# Nanobody substitutions against Gigaspora margarita beta-lactamase

Target sequence: MIAKDVKGLETYILFIEGATKAAAEDAFKNKNKLQNNELKNVYKIFDALSKSQFSFVKEIGNFYKGCFYHHSIGEYKKDKKKAIECFKIAANKDLTTKATTAKQQLTELKVPIENKIILYY

Starting nanobody, numbered sequentially along the chain: QVQLQESGGGLVQAGGSLRLSCVASGRTVSNDVMVWFRQAPGKERKFVAAIWRTRTAYAESVKGRFTISRDNAKNTVHLQMNSLKPEDTAVYYCHSFVLLTFQHYWGKGTQVTVSS

This is the structural model for those sequences.
Amino acid sequence: MIAKDVKGLETYILFIEGATKAAAEDAFKNKNKLQNNELKNVYKIFDALSKSQFSFVKEIGNFYKGCFYHHSIGEYKKDKKKAIECFKIAANKDLTTKATTAKQQLTELKVPIENKIILYY
Amino acid sequence: QVQLQESGGGLVQAGGSLRLSCVASGRTVSNDVMVWFRQAPGKERKFVAAIWRTRTAYAESVKGRFTISRDNAKNTVHLQMNSLKPEDTAVYYCHSFVLLTFQHYWGKGTQVTVSS
């Protein structure tokens, strides 16, 4: 659920989540310039987002986790099975442009994309 | 070693203004989330305001009265505090959060006392 009556704390948490997501996306675009500890923390950010109760946040997190396993980024060894699992979750609901990109990655990995009834939320 | 040093606190009458500053040394904080927290005696530390790049956020209790800003050339963050009330009395802490390393830095705080 979105806001509770914990006013200041909730505002701070939402601000941090937004900044963290934006910074992680920017860092991923420039991943070749990052140190290993920064790459590890970028992965941890997306891993946390992939577990969000908010479906569009979960979609973004799973897309980027998939990228870490698909491209063997940092200390995260290439793992085709994990990449496919992440991209399938990211492609499931078409809530963000990352769902479209995840479908493209599944096609490049020669994984059939089944037609599905999109679940709401 | 990273240090955050707050200044600008003091005693002021209700309705008055104060400007807090937080000067960082030991690292450039221009890409950090910079935050002001405050803590009244016997109470938990509470969020006041945050800034990251061009984005800002404020606790509802200070919205419209407080303004957070940064001066990256001086590695400094400010909190302009207007229309002060006795309930604004607290120790104000500067906080730096490094997004990609999850590191937190805290200042030692500066006392703000608002008399009625």

All structures and binding outcomes here are computed predictions, and none has been measured.

## Trial 1: Leu99→Ile + Thr101→His

In the binder's CDR3, Leu99 rests on target Ala19, Thr20 and Ala23, while Thr101 grazes target Asn37, Glu38 and Asn41. What happens when both change?

The modelled interaction gets stronger, and this variant becomes the parent sequence. Ile99 keeps leucine's partners, and His101 hydrogen-bonds to target Glu38. Either that bond or a better fit of the branched isoleucine could be responsible.

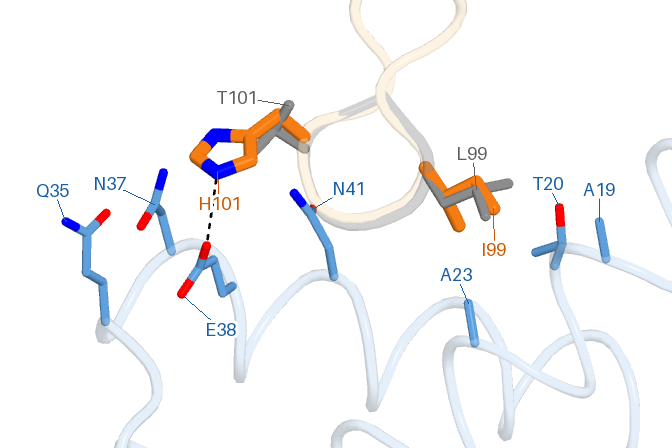
Leu99→Ile + Thr101→His near target Ala19, Thr20, Ala23 and Glu38, with old side chains gray, new ones orange and target residues blue. Dashes in these pictures mark polar contacts in a single prediction; only those that persist from model to model count as bonds in the text.

## Trial 2: Arg53→Lys + Arg55→His

In CDR2, Arg53 forms a salt bridge with target Asp26, and Arg55 lies against target Phe15. How does the design respond to replacing them?

The modelled interaction hardly changes, so the parent sequence stays. Lys53 finds no lasting partner, while His55 still meets Phe15. The salt bridge seems to contribute little, as is common for charge pairs exposed to water.

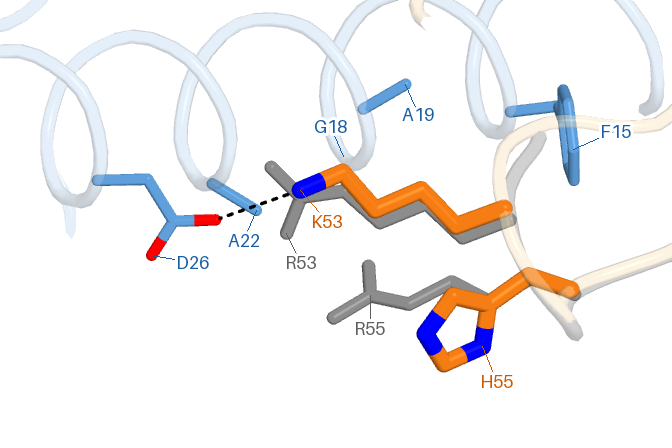
Arg53→Lys + Arg55→His beside target Phe15 and Asp26.

## Trial 3: His101→Ser + Phe102→Leu

His101 bonds to target Glu38, and Phe102 covers target Asn41, Lys44 and Ile45. What do smaller side chains do here?

They strengthen the modelled interaction, and both are carried forward. Ser101 only brushes target Asn41, so the Glu38 bond is dispensable. Leu102 keeps the ring's partners, while binder Phe97 gains contact with target Thr20 and binder Leu100 with target Ala23. The slimmer loop may settle more closely against the helices.

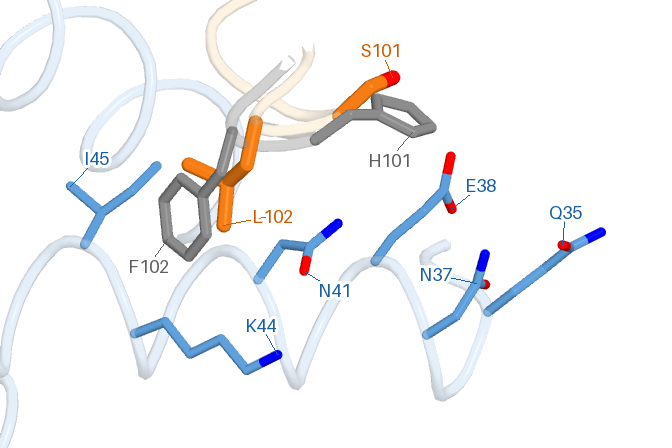
His101→Ser + Phe102→Leu near target Glu38, Asn41, Lys44 and Ile45.

## Trial 4: Arg53→Lys + Arg55→Gln + Ala57→Pro + Ile99→Leu

Arg53 pairs with target Asp26, Arg55 and Ala57 touch target Phe15, and Ile99 sits on target Ala19, Thr20 and Ala23. How does this combination fare?

The modelled interaction gets weaker, and the parent sequence is kept. Gln55, Pro57 and Leu99 retain their predecessors' partners, but the salt bridge goes and binder Leu102 loses target Lys44. Since trial 2 tolerates changes at 53 and 55, Pro57 or Leu99 is the likelier cause.

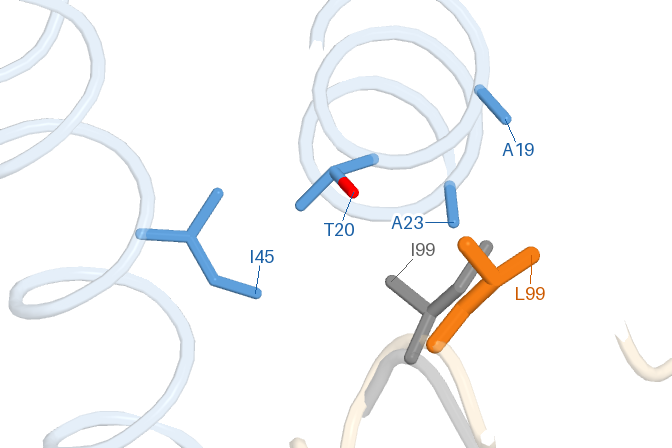
Ile99→Leu among target Ala19, Thr20, Ala23 and Ile45.

## Trial 5: Arg53→Gly + Arg55→Gln

Arg53 still reaches target Asp26, and Arg55 target Phe15. What follows when both lose their charge?

There is little change in the modelled interaction, and neither substitution is adopted. Gly53 makes no stable contact, and Gln55 lies against Phe15. Neither position appears to need a positive charge.

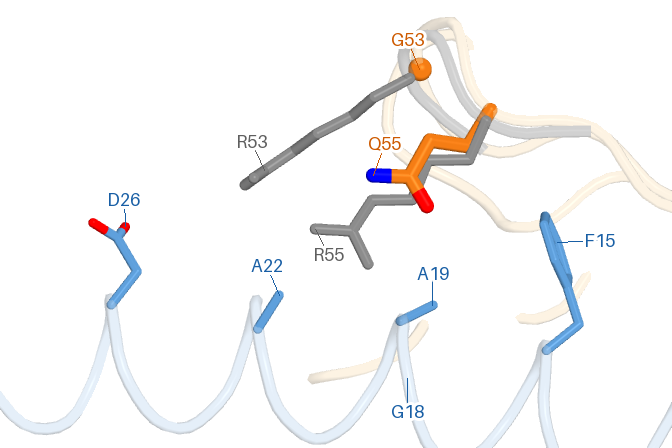
Arg53→Gly + Arg55→Gln beside target Phe15 and Asp26.

## Trial 6: Ala50→Arg + Leu102→Val

Ala50 in CDR2 touches target Phe15, and Leu102 spans target Asn41, Lys44 and Ile45. What if the first grows and the second shrinks?

The modelled interaction becomes much weaker, so the parent sequence stands. The binder cannot be placed reliably, leaving its contacts unknown. Arginine may crowd a bulky charge into a nonpolar space, and valine may lack leucine's reach.

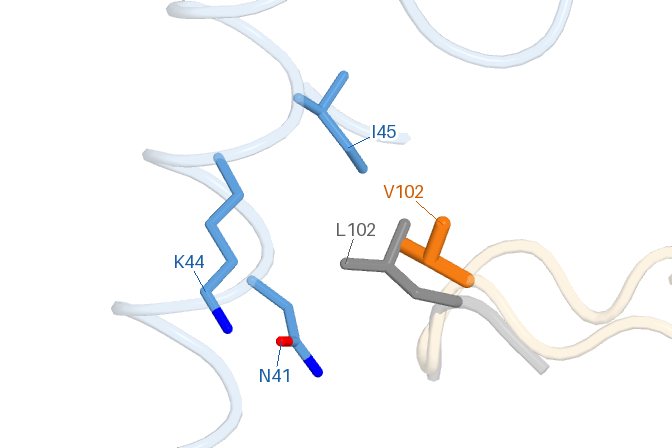
Leu102→Val, overlaid on the parent's pose, near target Asn41, Lys44 and Ile45.

## Trial 7: Val33→Ile + Ala50→Pro + Arg53→Gly + Arg55→Gln

Val33 in CDR1 touches target Phe15 and Ile16. Ala50 and Arg55 also meet Phe15, and Arg53 pairs with target Asp26. What is the combined effect?

A stronger modelled interaction results, and all four substitutions enter the parent sequence. Ile33 contacts target Ile16 and Ala19, and Pro50 reaches target Tyr12 as well as Phe15. Gly53 gives up the salt bridge, while Gln55 stays on Phe15. Elsewhere, binder Phe37, Phe47 and Phe97 lose target Tyr12, Thr11 and Ile16, respectively.

Gly53 and Gln55 are neutral together in trial 5, so the gain probably comes from Ile33, Pro50 or both, whose extra carbon may fill space along the helix.

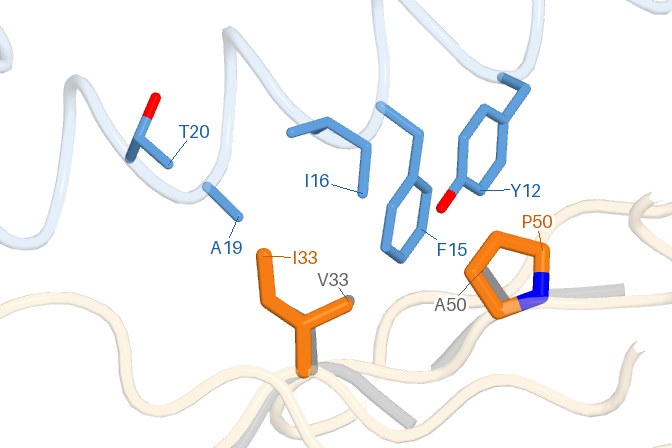
Val33→Ile + Ala50→Pro against target Tyr12, Phe15, Ile16 and Ala19.

## Trial 8: Ile33→Pro + Leu102→Val

Ile33 lies on target Ile16 and Ala19, and Leu102 on target Asn41, Lys44 and Ile45. How do shorter nonpolar residues compare?

They leave the modelled interaction far weaker and are dropped. Pro33 loses Ile16, and Val102 loses Lys44. Binder Pro50, Ile99 and Leu100 also shed contacts, although binder Phe37 regains target Tyr12. Reach may matter at both sites, and proline could also distort the backbone at 33.

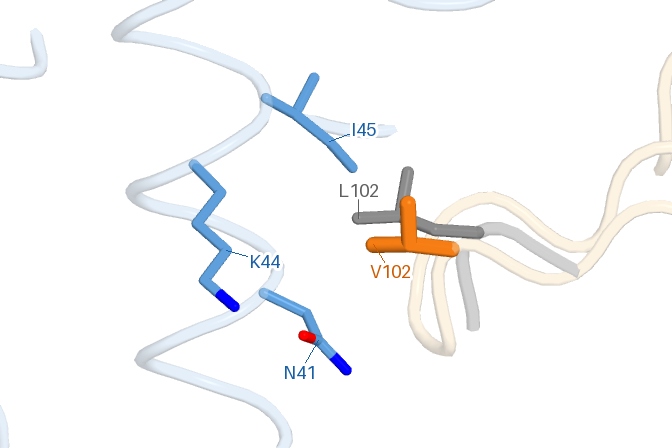
Leu102→Val beside target Asn41, Lys44 and Ile45.

## Trial 9: Pro50→Ala + Ser101→Thr

Pro50 touches target Tyr12 and Phe15, while Ser101 skims target Asn41. What happens when the starting residues return?

The modelled interaction weakens, and the parent sequence is retained. Ala50 keeps only Phe15, and Thr101 remains peripheral. Binder Phe47 loses target Gly8, while binder Ile33 and Phe37 pick up target Phe15 and Tyr12. Losing the proline ring's fit against Tyr12 is the likelier cause, though it is not isolated.

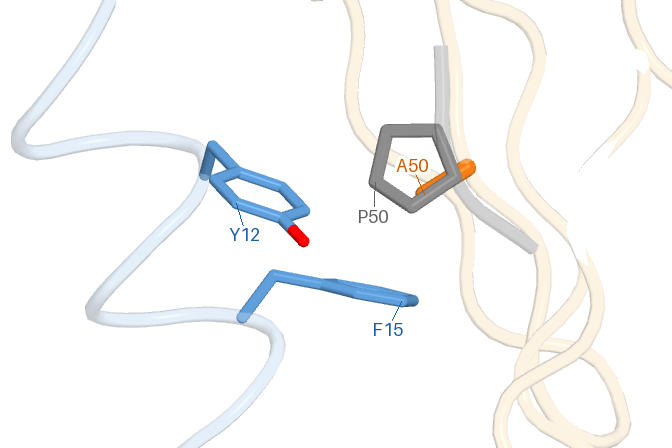
Pro50→Ala next to target Tyr12 and Phe15.

## Trial 10: Thr56→Ser + Ser101→Lys

Thr56 in CDR2 grazes target Phe15, and Ser101 grazes target Asn41. How does the design take these substitutions?

The modelled interaction stays about level, and the parent sequence is unchanged. Ser56 and Lys101 make the same faint contacts. Both probably sit at the rim, where even lysine can extend into water.

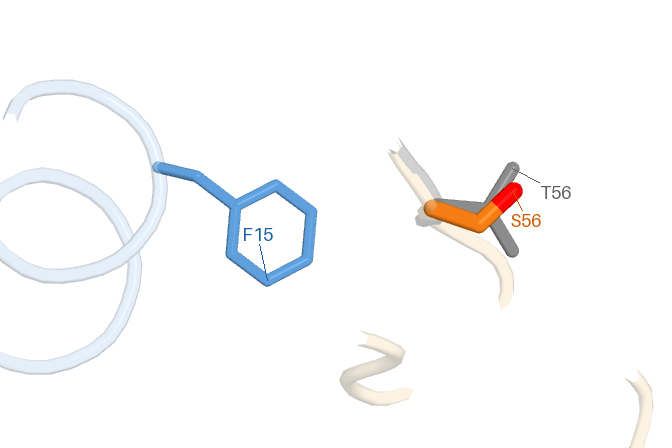
Thr56→Ser beside target Phe15.

## Trial 11: Ile33→Ser + Trp52→Val

Ile33 meets target Ile16 and Ala19, and Trp52 in CDR2 spreads over target Phe15, Ala19 and Ala22. What comes of making both smaller?

A much weaker modelled interaction rules the variant out, and no dependable binding arrangement emerges. Small target alanines leave a shallow surface that suits a broad ring. Valine probably cannot cover it, and serine removes more nonpolar surface nearby.

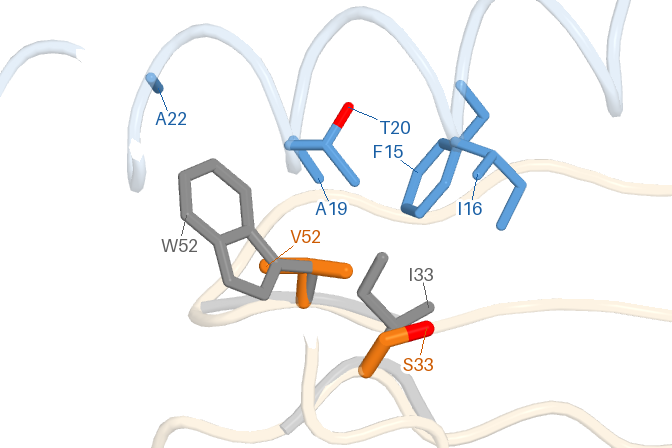
Ile33→Ser + Trp52→Val, overlaid on the parent's pose, near target Phe15, Ile16, Ala19 and Ala22.

## Trial 12: Ile51→Val + Phe97→Pro + Leu100→Ile + Leu102→Gln

Ile51 and Phe97 lightly touch target Phe15 and Thr20, respectively. Leu100 rests on target Ala23 and Ala27, with a backbone hydrogen bond to target Asn41. Leu102 covers target Asn41, Lys44 and Ile45. Where do these substitutions lead?

The modelled interaction weakens sharply, and none is kept. Val51 stays marginal, and Pro97 has no consistent partner. Ile100 keeps the backbone bond but trades the alanines for target Val42. Gln102 loses Ile45 and only skims Asn41 and Lys44, while binder Ile99 loses target Ala19 and Ala23. CDR3 seems to lose its nonpolar fit, though no single substitution can be blamed.

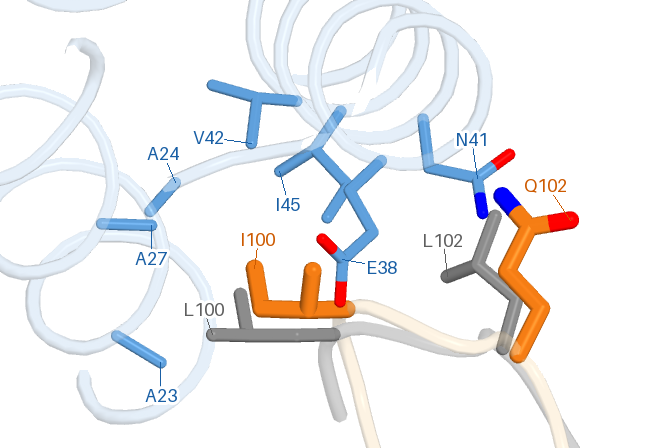
Leu100→Ile + Leu102→Gln near target Ala23, Ala27, Asn41, Val42 and Ile45.

## Trial 13: Trp52→Leu + Gln55→Ile

Trp52 covers target Phe15, Ala19 and Ala22, and Gln55 adjoins Phe15. How do aliphatic side chains perform here?

The modelled interaction is far weaker, with no trustworthy placement of the binder, so the parent sequence remains. Position 55 accepts arginine, histidine and glutamine, which points toward the missing tryptophan ring, as in trial 11. Ile55 could also contribute.

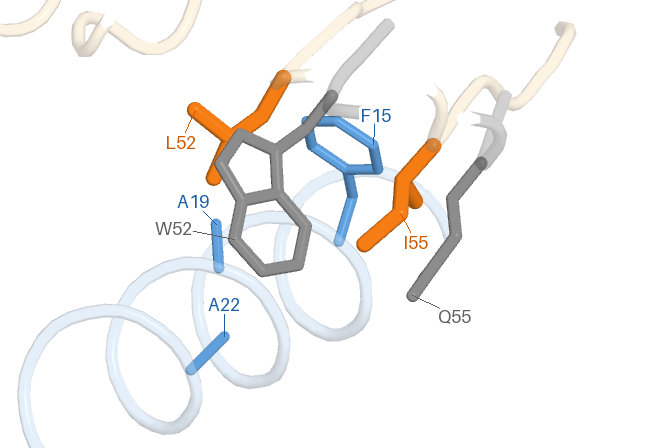
Trp52→Leu + Gln55→Ile near target Phe15, Ala19 and Ala22.

## Trial 14: Ile99→Glu + Ser101→Lys

Ile99 sits on target Ala19, Thr20 and Ala23, and Ser101 brushes target Asn41. What does introducing charges do?

It greatly weakens the modelled interaction, and the variant is set aside with its binding position unresolved. Lys101 is tolerated in trial 10, so Glu99 is the probable cause. Its carboxylate would have to shed water against a largely nonpolar patch.

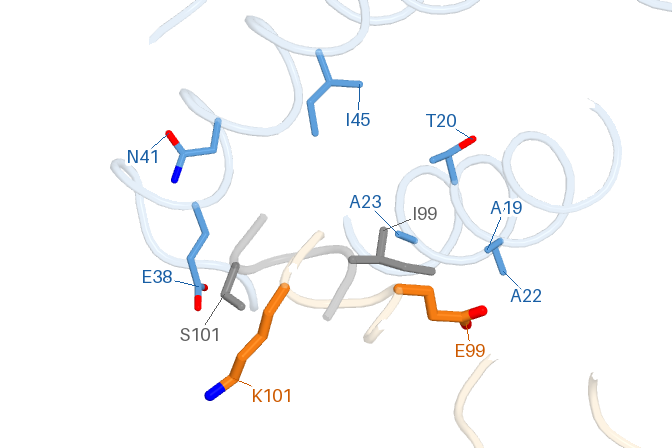
Ile99→Glu + Ser101→Lys near target Ala19, Thr20, Ala23 and Asn41.

## Trial 15: Ile33→Asn + Thr56→Trp + Ala57→His + Leu100→Ile

Ile33 contacts target Ile16 and Ala19. Ala57 touches target Phe15, which Thr56 only grazes. Leu100 lies on target Ala23 and Ala27 and bonds through its backbone to target Asn41. How does this set compare?

The modelled interaction falls off steeply, and the parent sequence holds. No reliable complex is predicted, so contacts cannot explain the loss. Polar Asn33, crowding near Phe15 and the altered branching at 100 are all plausible causes.

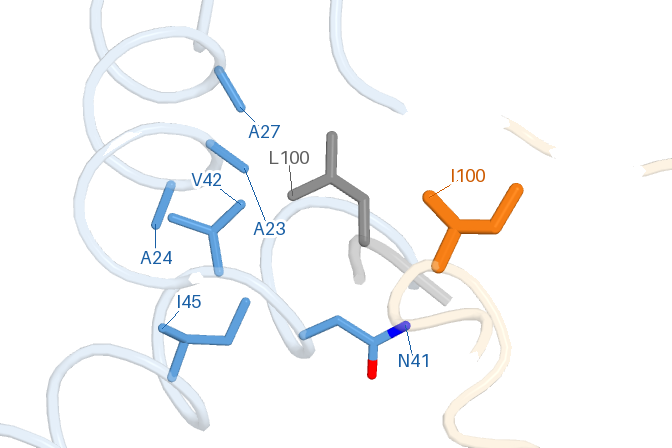
Leu100→Ile, overlaid on the parent's pose, near target Ala23, Ala27 and Asn41.

## Trial 16: Pro50→Ala + Leu100→Ala

Pro50 meets target Tyr12 and Phe15, while Leu100 engages target Ala23, Ala27 and Asn41. What does alanine do at both sites?

The modelled interaction gets much weaker, and the substitutions are discarded. Ala50 loses Tyr12, and Ala100 retains only a faint touch on Asn41, without the hydrogen bond. Binder Ile33, Phe37 and Lys46 gain target Phe15, Tyr12 and Asp5, respectively, but do not compensate. The drop exceeds that in trial 9, which also has Ala50, suggesting that Leu100 anchors the loop.

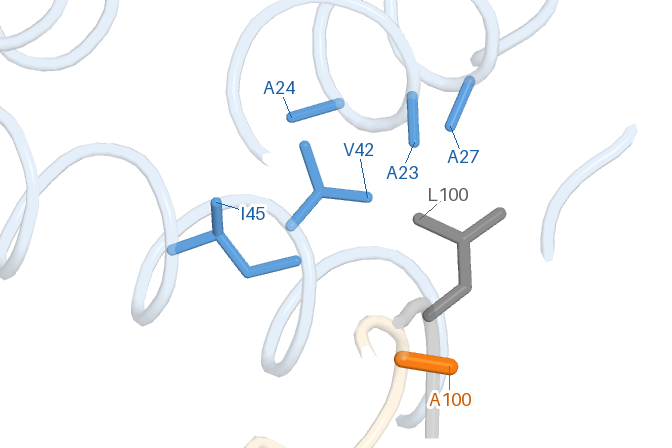
Leu100→Ala near target Ala23, Ala27, Val42 and Ile45.

## The final design

The best design comes from trial 7. It carries Val33→Ile + Ala50→Pro + Arg53→Gly + Arg55→Gln + Leu99→Ile + Thr101→Ser + Phe102→Leu. Its interface is confidently predicted, and its modelled interaction is far stronger than the starting nanobody's.

Final sequence: QVQLQESGGGLVQAGGSLRLSCVASGRTVSNDIMVWFRQAPGKERKFVAPIWGTQTAYAESVKGRFTISRDNAKNTVHLQMNSLKPEDTAVYYCHSFVILSLQHYWGKGTQVTVSS

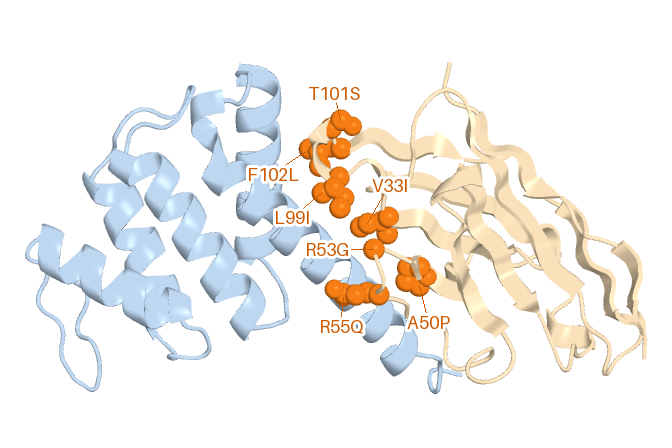
The whole final complex, with the target pale blue, the binder pale orange and side chains that differ from the start as orange spheres.

## What this target wants from a binder

The predictions favor close nonpolar coverage of the target's helices, though every trial combines substitutions and individual preferences are inferred.

Along target Tyr12 to Ala22, they favor isoleucine at binder position 33, compact proline at 50 and a broad tryptophan ring at 52. Binder Val35, Phe47 and Ala57 complete this face. In CDR3, they favor Ile99 on target Ala19, Thr20 and Ala23; Leu100 on target Ala23 and Ala27, with its backbone bonded to target Asn41; and Leu102 across target Asn41, Lys44 and Ile45.

Binder positions 53, 55 and 101 accept varied residues, and neither the salt bridge to target Asp26 nor the hydrogen bond to target Glu38 appears necessary. The predictions argue against charge at binder positions 50 and 99, polar residues at 33 and 102, proline at 33, isoleucine at 100, and shrinking Trp52, Leu100 or Leu102.